# Designing a minibinder against inosose isomerase

The starting design is a helical minibinder of 65 residues that rests its second and third helices, and the loop between them, against inosose isomerase.

Target sequence: MILQVATSSETDGFPMIPCISQATTMSTSLEADLTAYPKSGWTTIELWLTKVETYLRDHTVADLRALLDASGLRAAAASAQGGLLLSRGAERAAHWEHFRSRLAVLRELDVPTLVVAVDFNRELKAEDYPLAAASLAEAGELAGSFGVRLAVEFQKGAAFCSSLDTTLALIAQCRSPHVGVCLDLFHYYTGPSKFEDFAYLDRNNLAWVQICDLSGTPRELAGDGDRIFPGEGDFQIEPILDHLGAIGYDGPVSLEVLNPHLWRIPVDRVADMGYQAVRRTLGRWNRAEPEGSTEAASSRPDAEAEAQSGGIRGGL

Starting binder sequence: DIRDELREAIERLEELEDELTEEDKDLLEIGRKVYELYKDAGDYYDMRFVKEALKAVRDVIEEVR

In silico complex, binder last:
Amino acid sequence: MILQVATSSETDGFPMIPCISQATTMSTSLEADLTAYPKSGWTTIELWLTKVETYLRDHTVADLRALLDASGLRAAAASAQGGLLLSRGAERAAHWEHFRSRLAVLRELDVPTLVVAVDFNRELKAEDYPLAAASLAEAGELAGSFGVRLAVEFQKGAAFCSSLDTTLALIAQCRSPHVGVCLDLFHYYTGPSKFEDFAYLDRNNLAWVQICDLSGTPRELAGDGDRIFPGEGDFQIEPILDHLGAIGYDGPVSLEVLNPHLWRIPVDRVADMGYQAVRRTLGRWNRAEPEGSTEAASSRPDAEAEAQSGGIRGGL
Amino acid sequence: DIRDELREAIERLEELEDELTEEDKDLLEIGRKVYELYKDAGDYYDMRFVKEALKAVRDVIEEVR
Repeated sequence: MILQVATSSETDGFPMIPCISQATTMSTSLEADLTAYPKSGWTTIELWLTKVETYLRDHTVADLRALLDASGLRAAAASAQGGLLLSRGAERAAHWEHFRSRLAVLRELDVPTLVVAVDFNRELKAEDYPLAAASLAEAGELAGSFGVRLAVEFQKGAAFCSSLDTTLALIAQCRSPHVGVCLDLFHYYTGPSKFEDFAYLDRNNLAWVQICDLSGTPRELAGDGDRIFPGEGDFQIEPILDHLGAIGYDGPVSLEVLNPHLWRIPVDRVADMGYQAVRRTLGRWNRAEPEGSTEAASSRPDAEAEAQSGGIRGGL
Repeated sequence: DIRDELREAIERLEELEDELTEEDKDLLEIGRKVYELYKDAGDYYDMRFVKEALKAVRDVIEEVR
């Protein structure tokens, strides 16, 4: 039986790419991740730097490059670098030395994005803002020289850059084309960000996207370990994806679920469950599967039928 | 040091091992793997994975008590 596939305009509204973060499978080795992920259909990953650096204790960067190539996986980002923005003295020197060594690794692996965590180490003072902006600009120039763009991840519990709008303001102040925001829906929905903050977001300042969900935990109490697969909780994900499509975002959308309950599940199974959840969540924004998909094409509505999604209301 | 806290929590949970469900024994083993992964990591590594493992191990200790 041959299914005729309607040639819909899959590029209408700028389709997005399913991606998995190694944070979702934190209990397994880098090698096991790279073996498991392709079996489920993943083509694009976000590396976890601790796993990378552990692997490199006994292997070369060339070995890791060969492993990625053999797996058919593209590492589109790595997470996460801390300590760049507000550190001082010897602590700053150590973080920046480590940052430089990481950039060299990422260049050899052709990883174009590095997620940067905002620091939260001390009482915030007014003079910290100029320091952070200057540090971010310097970090962006260095990363750019290695072919790497920084994605600054606001974090809901941070005293500094806890929201989408304040992080975008910092990025604008640094005036670097090598710096954008990492939009993590966990930190967006559980922190002080508002839907109106998306007015400041555009294709040029959005560098990375991470998704998950949450159910049953008040936002004030939610920690990273409470994350669940998208579509299984209460986050209003579709309005966010509609906005990303409207601004022309066509990059990876990375599953980042740091949940100890997943650590008890075999990595192949977690990768399968995650892939199904992300594909379902992306819906019409999902990039059409490449040649060689064995999944019989579901009967897709044509592009005109899919365009009527305007009934989705934003909210927080 | 959060790694020292994880080691100590693992040791406490090991003292309760006979009272653990199979699911909780699996979590204890995962906690051990996380500790081994990070025990020799540099001081400037992202410790979020250690933090979540510590929380998970402590939650089991509280559940058994």

On the binder's helix 2, Glu23 forms a salt bridge with target Arg264, Ile30 lies against target Trp263 and Arg264, and Leu37 and Tyr38 meet target Thr54 and Thr50. Loop residues Tyr44 and Tyr45 reach target His95 and His98. On helix 3, Phe49 sits against target Met26 and Trp263, while Arg48 and Lys55 pair with target Glu153 and Asp226. All structures and binding outcomes here are computed predictions, not measurements.

Each round makes its swaps in the baseline, the best design so far.

Round 1. Leu27Val and Arg48Leu together are predicted to be neutral. Either side chain at binder position 27 only grazes target Arg264. Leu48 gives up the salt bridge to target Glu153 and brushes Asp224. The binder shifts, gaining contacts through its Tyr38 and Asp43 while losing some through Tyr44 and Tyr45, so gains and losses may cancel. Neither swap is kept.

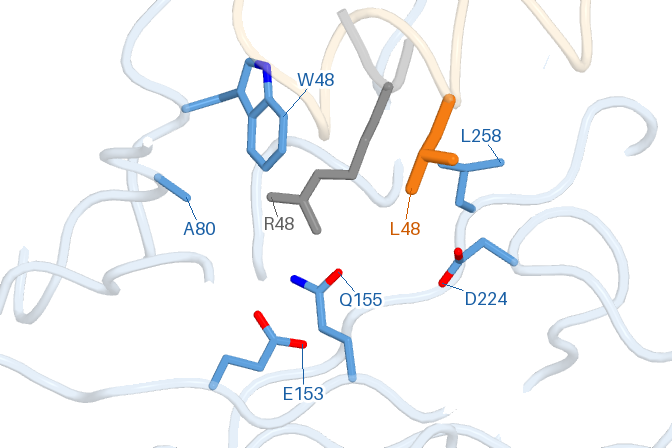
Arg48Leu near target Trp48, Glu153 and Asp224, with the old side chain in gray, the new one in orange and target residues in blue. Throughout, dashed lines are the polar contacts of just the one model drawn; some don't hold up in repeat predictions, and the text doesn't count them.

Round 2. Leu27Phe is predicted to strengthen binding. Where leucine hardly reached target Arg264 from helix 2, phenylalanine lies against Pro260, His261 and Arg264. Binder Asp26 also gains a salt bridge to that arginine, although binder Arg48 loses its own to target Glu153. Fuller coverage of the patch around target Pro260 probably outweighs the loss. Phe27 enters the baseline.

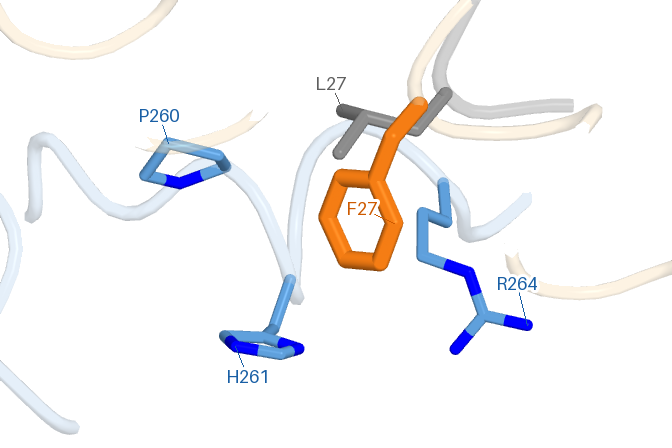
Leu27Phe beside target Pro260, His261 and Arg264.

Round 3. Arg12Glu with Ile30Val is predicted to be strongly beneficial. Position 12, on binder helix 1, has no lasting contact with the target before or after. Valine, a carbon shorter than isoleucine, rests on the same target Trp263 and Arg264, and binder Glu23 regains its starting salt bridge to Arg264. These contacts do not explain so large a gain, and neither swap can be credited alone. Both are carried forward.

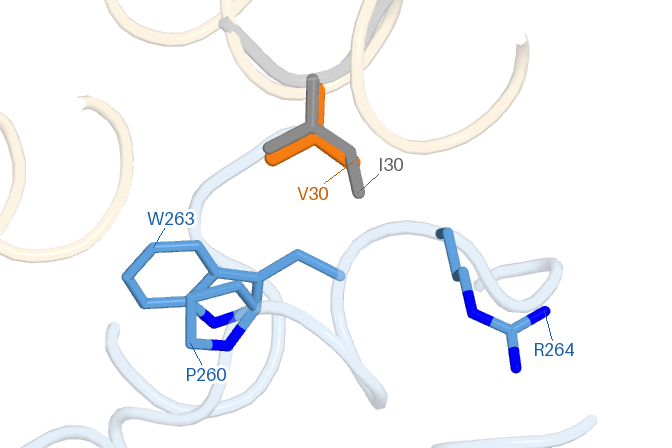
Ile30Val with target Pro260, Trp263 and Arg264.

Round 4. Phe27His and Tyr45Lys are predicted to weaken binding greatly. His27 keeps target Arg264 but loses Pro260 and His261, and binder Asp26 loses its salt bridge. In the loop, Tyr45 lay against target Thr50 and His98 and hydrogen-bonded to Glu53; lysine instead meets Trp48 and pairs with Glu153 and Glu256. The new salt bridges apparently cannot repay the lost packing, though either swap could be responsible. The baseline stands.

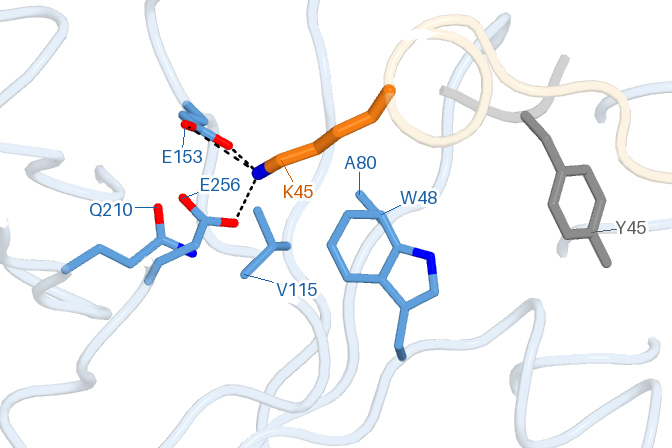
Tyr45Lys near target Trp48, Glu153 and Glu256, with the old binder laid onto the new pose.

Round 5. Ala41Asp is predicted to leave binding about the same. The loop alanine had no stable partner, whereas aspartate forms a salt bridge with target Arg57. Binder Tyr45 and Arg48 also pick up contacts. Charged groups must shed some water to pair, and that cost may offset the attraction here. Ala41 stays.

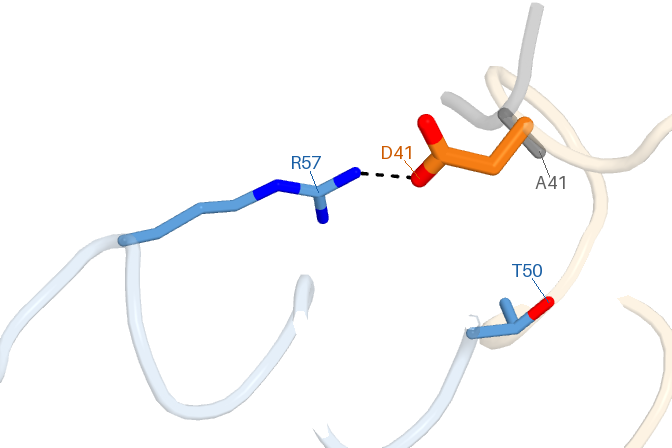
Ala41Asp alongside target Thr50 and Arg57.

Round 6. Arg48Glu is predicted to be deleterious. In the current baseline, this helix 3 arginine pairs with target Asp224 while lying close to the like charge of Arg227. Glutamate finds no consistent contact at all. A plausible reading is that target Asp224 and other nearby acidic residues repel a negative side chain. The swap is dropped.

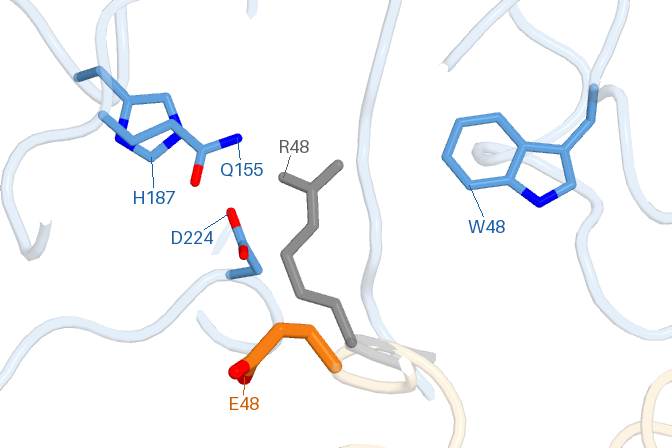
Arg48Glu among target Trp48, Gln155, His187 and Asp224.

Round 7. With Leu37Thr, binding is predicted to weaken. Leucine extends from helix 2 onto target Met26, Thr50, Lys51 and Thr54, whose carbon atoms offer a nonpolar surface despite the polar groups among them. The shorter, more polar threonine only skims this patch, probably leaving it underfilled. The baseline keeps Leu37.

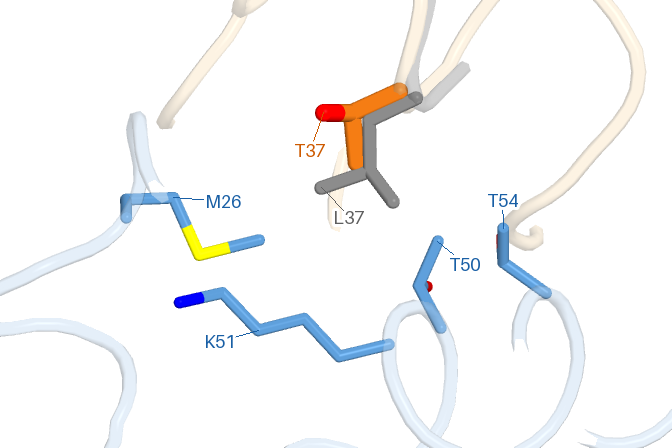
Leu37Thr with target Met26, Thr50, Lys51 and Thr54.

Round 8. Phe49Pro is predicted to be beneficial. Phenylalanine touched target Ala23, Met26, Trp48, Leu258 and Trp263, and proline retains only Met26 and Trp48. Its neighbours gain, however: binder Tyr38 hydrogen-bonds to target Thr50, binder Tyr44 reaches target Glu91, and binder Asp46 meets target Trp48. Proline is often tolerated near the start of a helix, as here, and its compact, rigid ring may help the preceding loop settle. Pro49 joins the baseline.

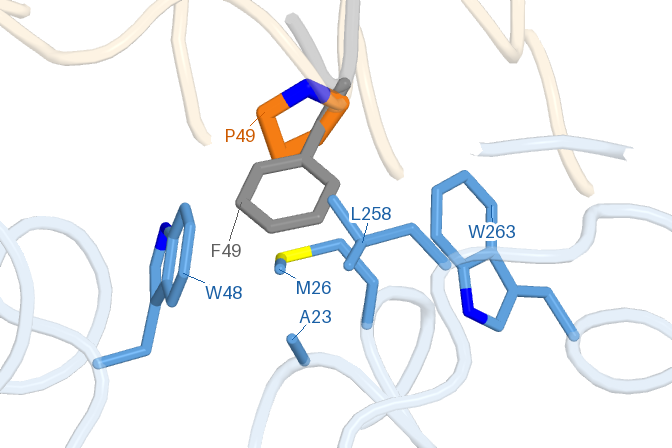
Phe49Pro amid target Ala23, Met26, Trp48, Leu258 and Trp263.

Round 9. Arg48Pro is predicted to make little difference. It removes a positive charge from beside target Arg227 and leaves only glancing contact with Asp224 and Leu258. The binder moves, so that its Tyr45 and Pro49 gain packing while its Tyr44 leaves target Glu91, Ala94 and His95. These changes may roughly balance, and the swap is not retained.

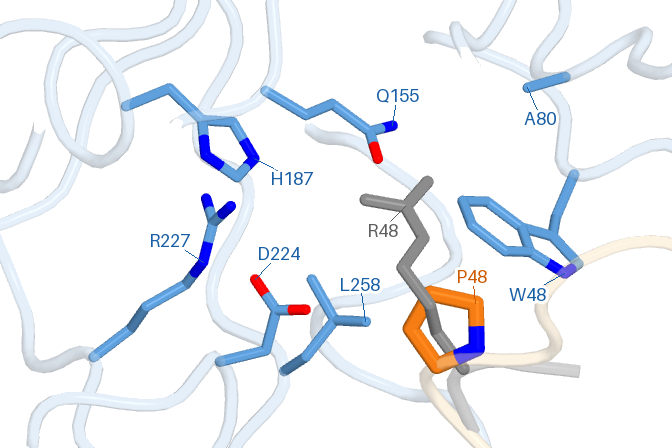
Arg48Pro near target Asp224, Arg227 and Leu258.

Round 10. For Glu52Phe, the predicted effect is neutral. On helix 3, glutamate lies against target Asp224, Gly225, Pro260 and Trp263 and hydrogen-bonds to the Gly225 backbone, at the price of a like charge near Asp224. Phenylalanine keeps the packing and adds target Leu258. Extra burial and relief from repulsion may compensate for the missing hydrogen bond. Glu52 remains.

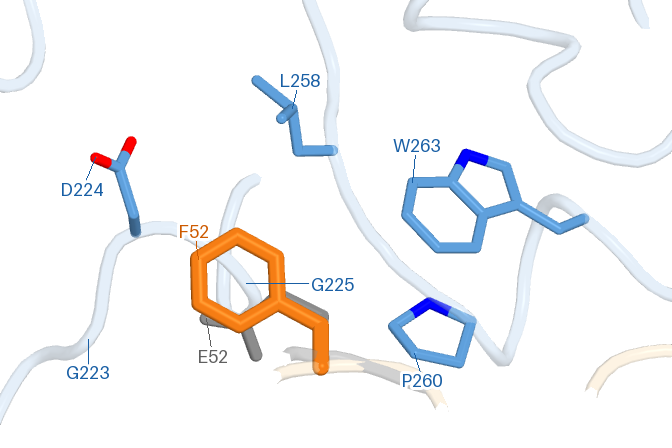
Glu52Phe beside target Asp224, Gly225, Leu258, Pro260 and Trp263.

Round 11. Arg48His is predicted to leave binding essentially unchanged. Histidine, usually uncharged, avoids arginine's like-charge encounter with target Arg227, but makes only faint contact with Phe120, Gln155, Asp224 and Leu258. Together with the proline result, this suggests that binder Arg48 contributes little on balance. The baseline is unaltered.

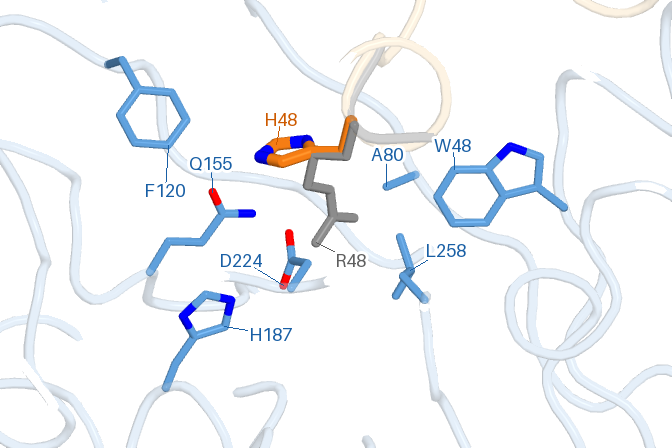
Arg48His among target Phe120, Gln155, Asp224 and Leu258.

Round 12. Leu37Tyr is predicted to weaken binding. Tyrosine keeps target Lys51 and Thr54, adds Met26 and Thr28, and hydrogen-bonds to the backbone of Thr28 and Ser29. It loses target Thr50, however, and binder Tyr44 parts from target Glu91. Since threonine also fared poorly, the site seems to suit leucine's size and nonpolar shape more than extra hydrogen bonds. Leu37 stays.

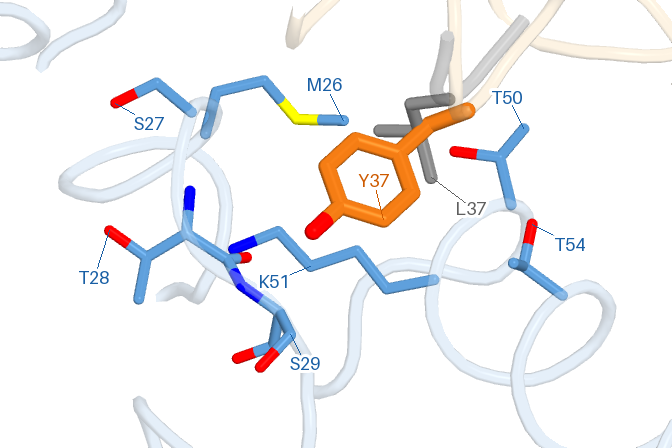
Leu37Tyr with target Met26, Thr28, Ser29, Thr50, Lys51 and Thr54.

Round 13. Glu52Lys is predicted to be deleterious. Lysine preserves the packing against target Asp224, Gly225, Pro260 and Trp263, but loses the backbone hydrogen bond and forms no salt bridge with Asp224. Phenylalanine lost the same bond without penalty, so the difference may lie in holding an unpaired positive charge at the interface with no added packing. The swap is set aside.

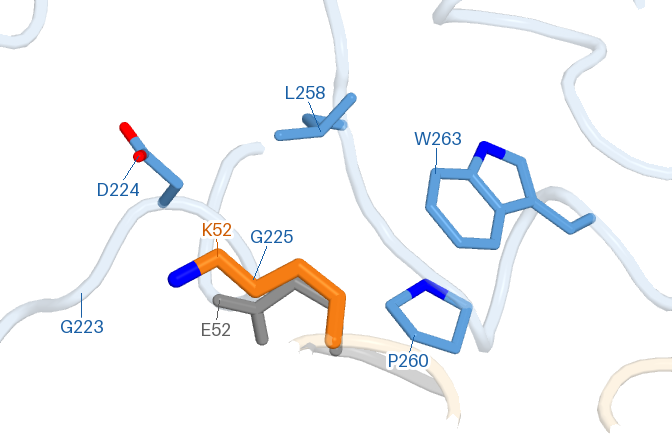
Glu52Lys next to target Asp224, Gly225, Pro260 and Trp263.

Round 14. Tyr44Ser is predicted to be neutral. The loop tyrosine rested on target Glu91, Ala94 and His95, whereas serine makes a hydrogen bond to His98. Binder Pro49 also reaches target Leu258. The new contacts appear to make up for the missing ring without improving on it, so the baseline retains Tyr44.

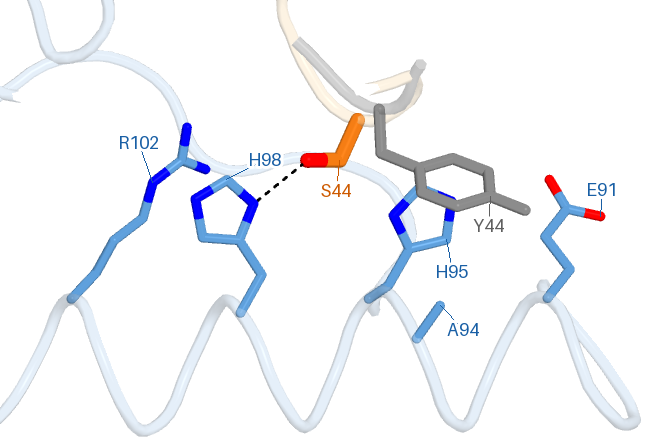
Tyr44Ser near target Glu91, Ala94, His95 and His98.

Round 15. Phe27Leu is predicted to have little effect on binding. Unlike in the starting design, leucine now reaches target Pro260, His261 and Arg264, just as phenylalanine does. Binder Val30 gains target Pro260, while binder Asp26 loses its salt bridge and binder Glu52 leaves target Trp263. Covering this patch seems to matter more than aromaticity, and the intervening swaps may have let leucine do so. Phe27 is kept.

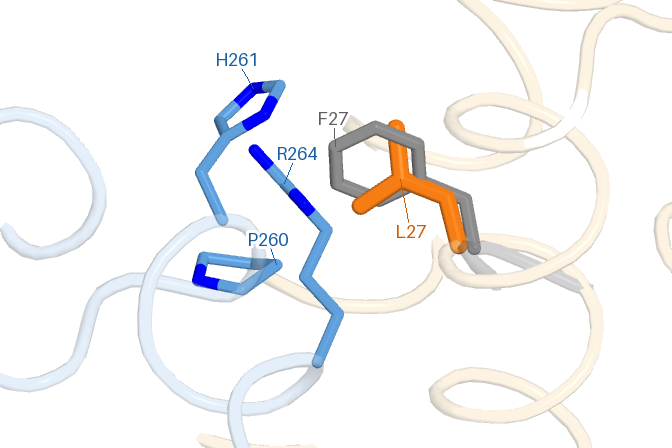
Phe27Leu beside target Pro260, His261 and Arg264.

Round 16. Val30Phe combined with Arg48Tyr is predicted to be strongly deleterious. Phe30 holds target Trp263 but trades Arg264 for Pro260. Tyr48 lies against target Asp224 and Leu258 and hydrogen-bonds to the Gly225 backbone. Meanwhile, binder Phe27, Val34 and Asp46 lose their respective contacts with target Pro260, Trp263 and Trp48. A bulky ring may be displacing its neighbours, but the effects of the swaps cannot be separated. Neither is kept.

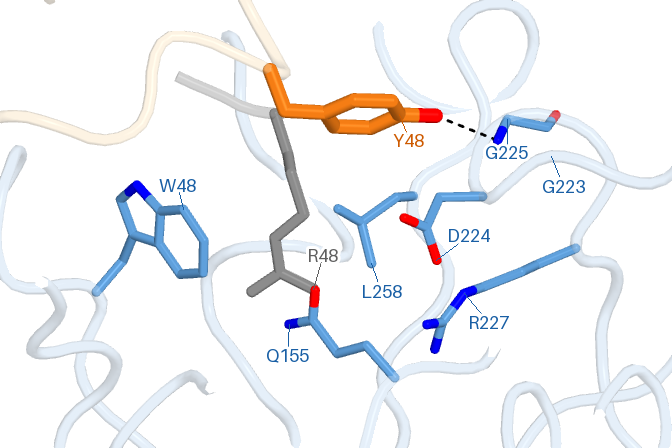
Arg48Tyr with target Asp224, Gly225, Arg227 and Leu258.

The best design overall is the baseline reached in round 8. It carries Arg12Glu, Leu27Phe, Ile30Val and Phe49Pro, has a confidently modelled interface, and is predicted to bind far more strongly than the start.

Final binder sequence: DIRDELREAIEELEELEDELTEEDKDFLEVGRKVYELYKDAGDYYDMRPVKEALKAVRDVIEEVR

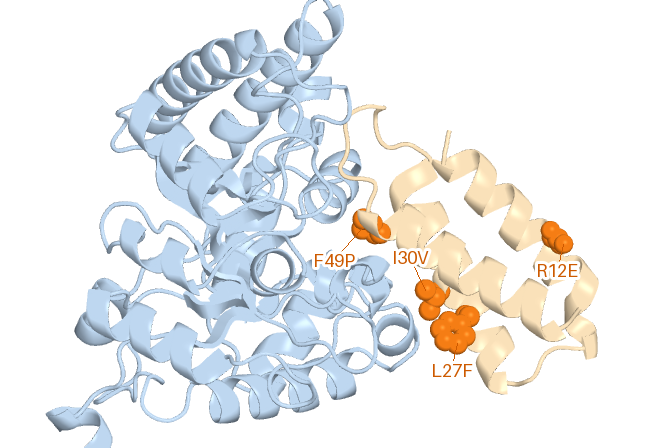
The whole final complex, with the target in pale blue, the binder in pale orange and side chains that differ from the start as orange spheres.

Against this target, the predictions favor a helix 2 that covers the patch formed by target Pro260, His261, Trp263 and Arg264. Binder position 27 needs a hydrophobic side chain that reaches it: phenylalanine, or leucine in the final setting. Compact Val30 is favored, though it was tested only alongside Glu12, and acidic Glu23 and Asp26 pair with target Arg264. Farther along the binder, position 37 prefers leucine to either threonine or tyrosine, and Tyr38 hydrogen-bonds to target Trp48 and Thr50.

In the loop and helix 3, the favored design sets Tyr45 against target Thr50, Glu53 and His98, and Pro49 against target Met26 and Trp48. Binder position 44 accepts tyrosine or serine, position 48 arginine, histidine or proline, and position 52 glutamate or phenylalanine. The predictions argue against glutamate at 48, lysine at 52, and the combinations of His27 with Lys45 and Phe30 with Tyr48. Throughout, they tend to reward side chains that fit while preserving their neighbours' packing, and an added salt bridge or hydrogen bond is no guarantee of a gain.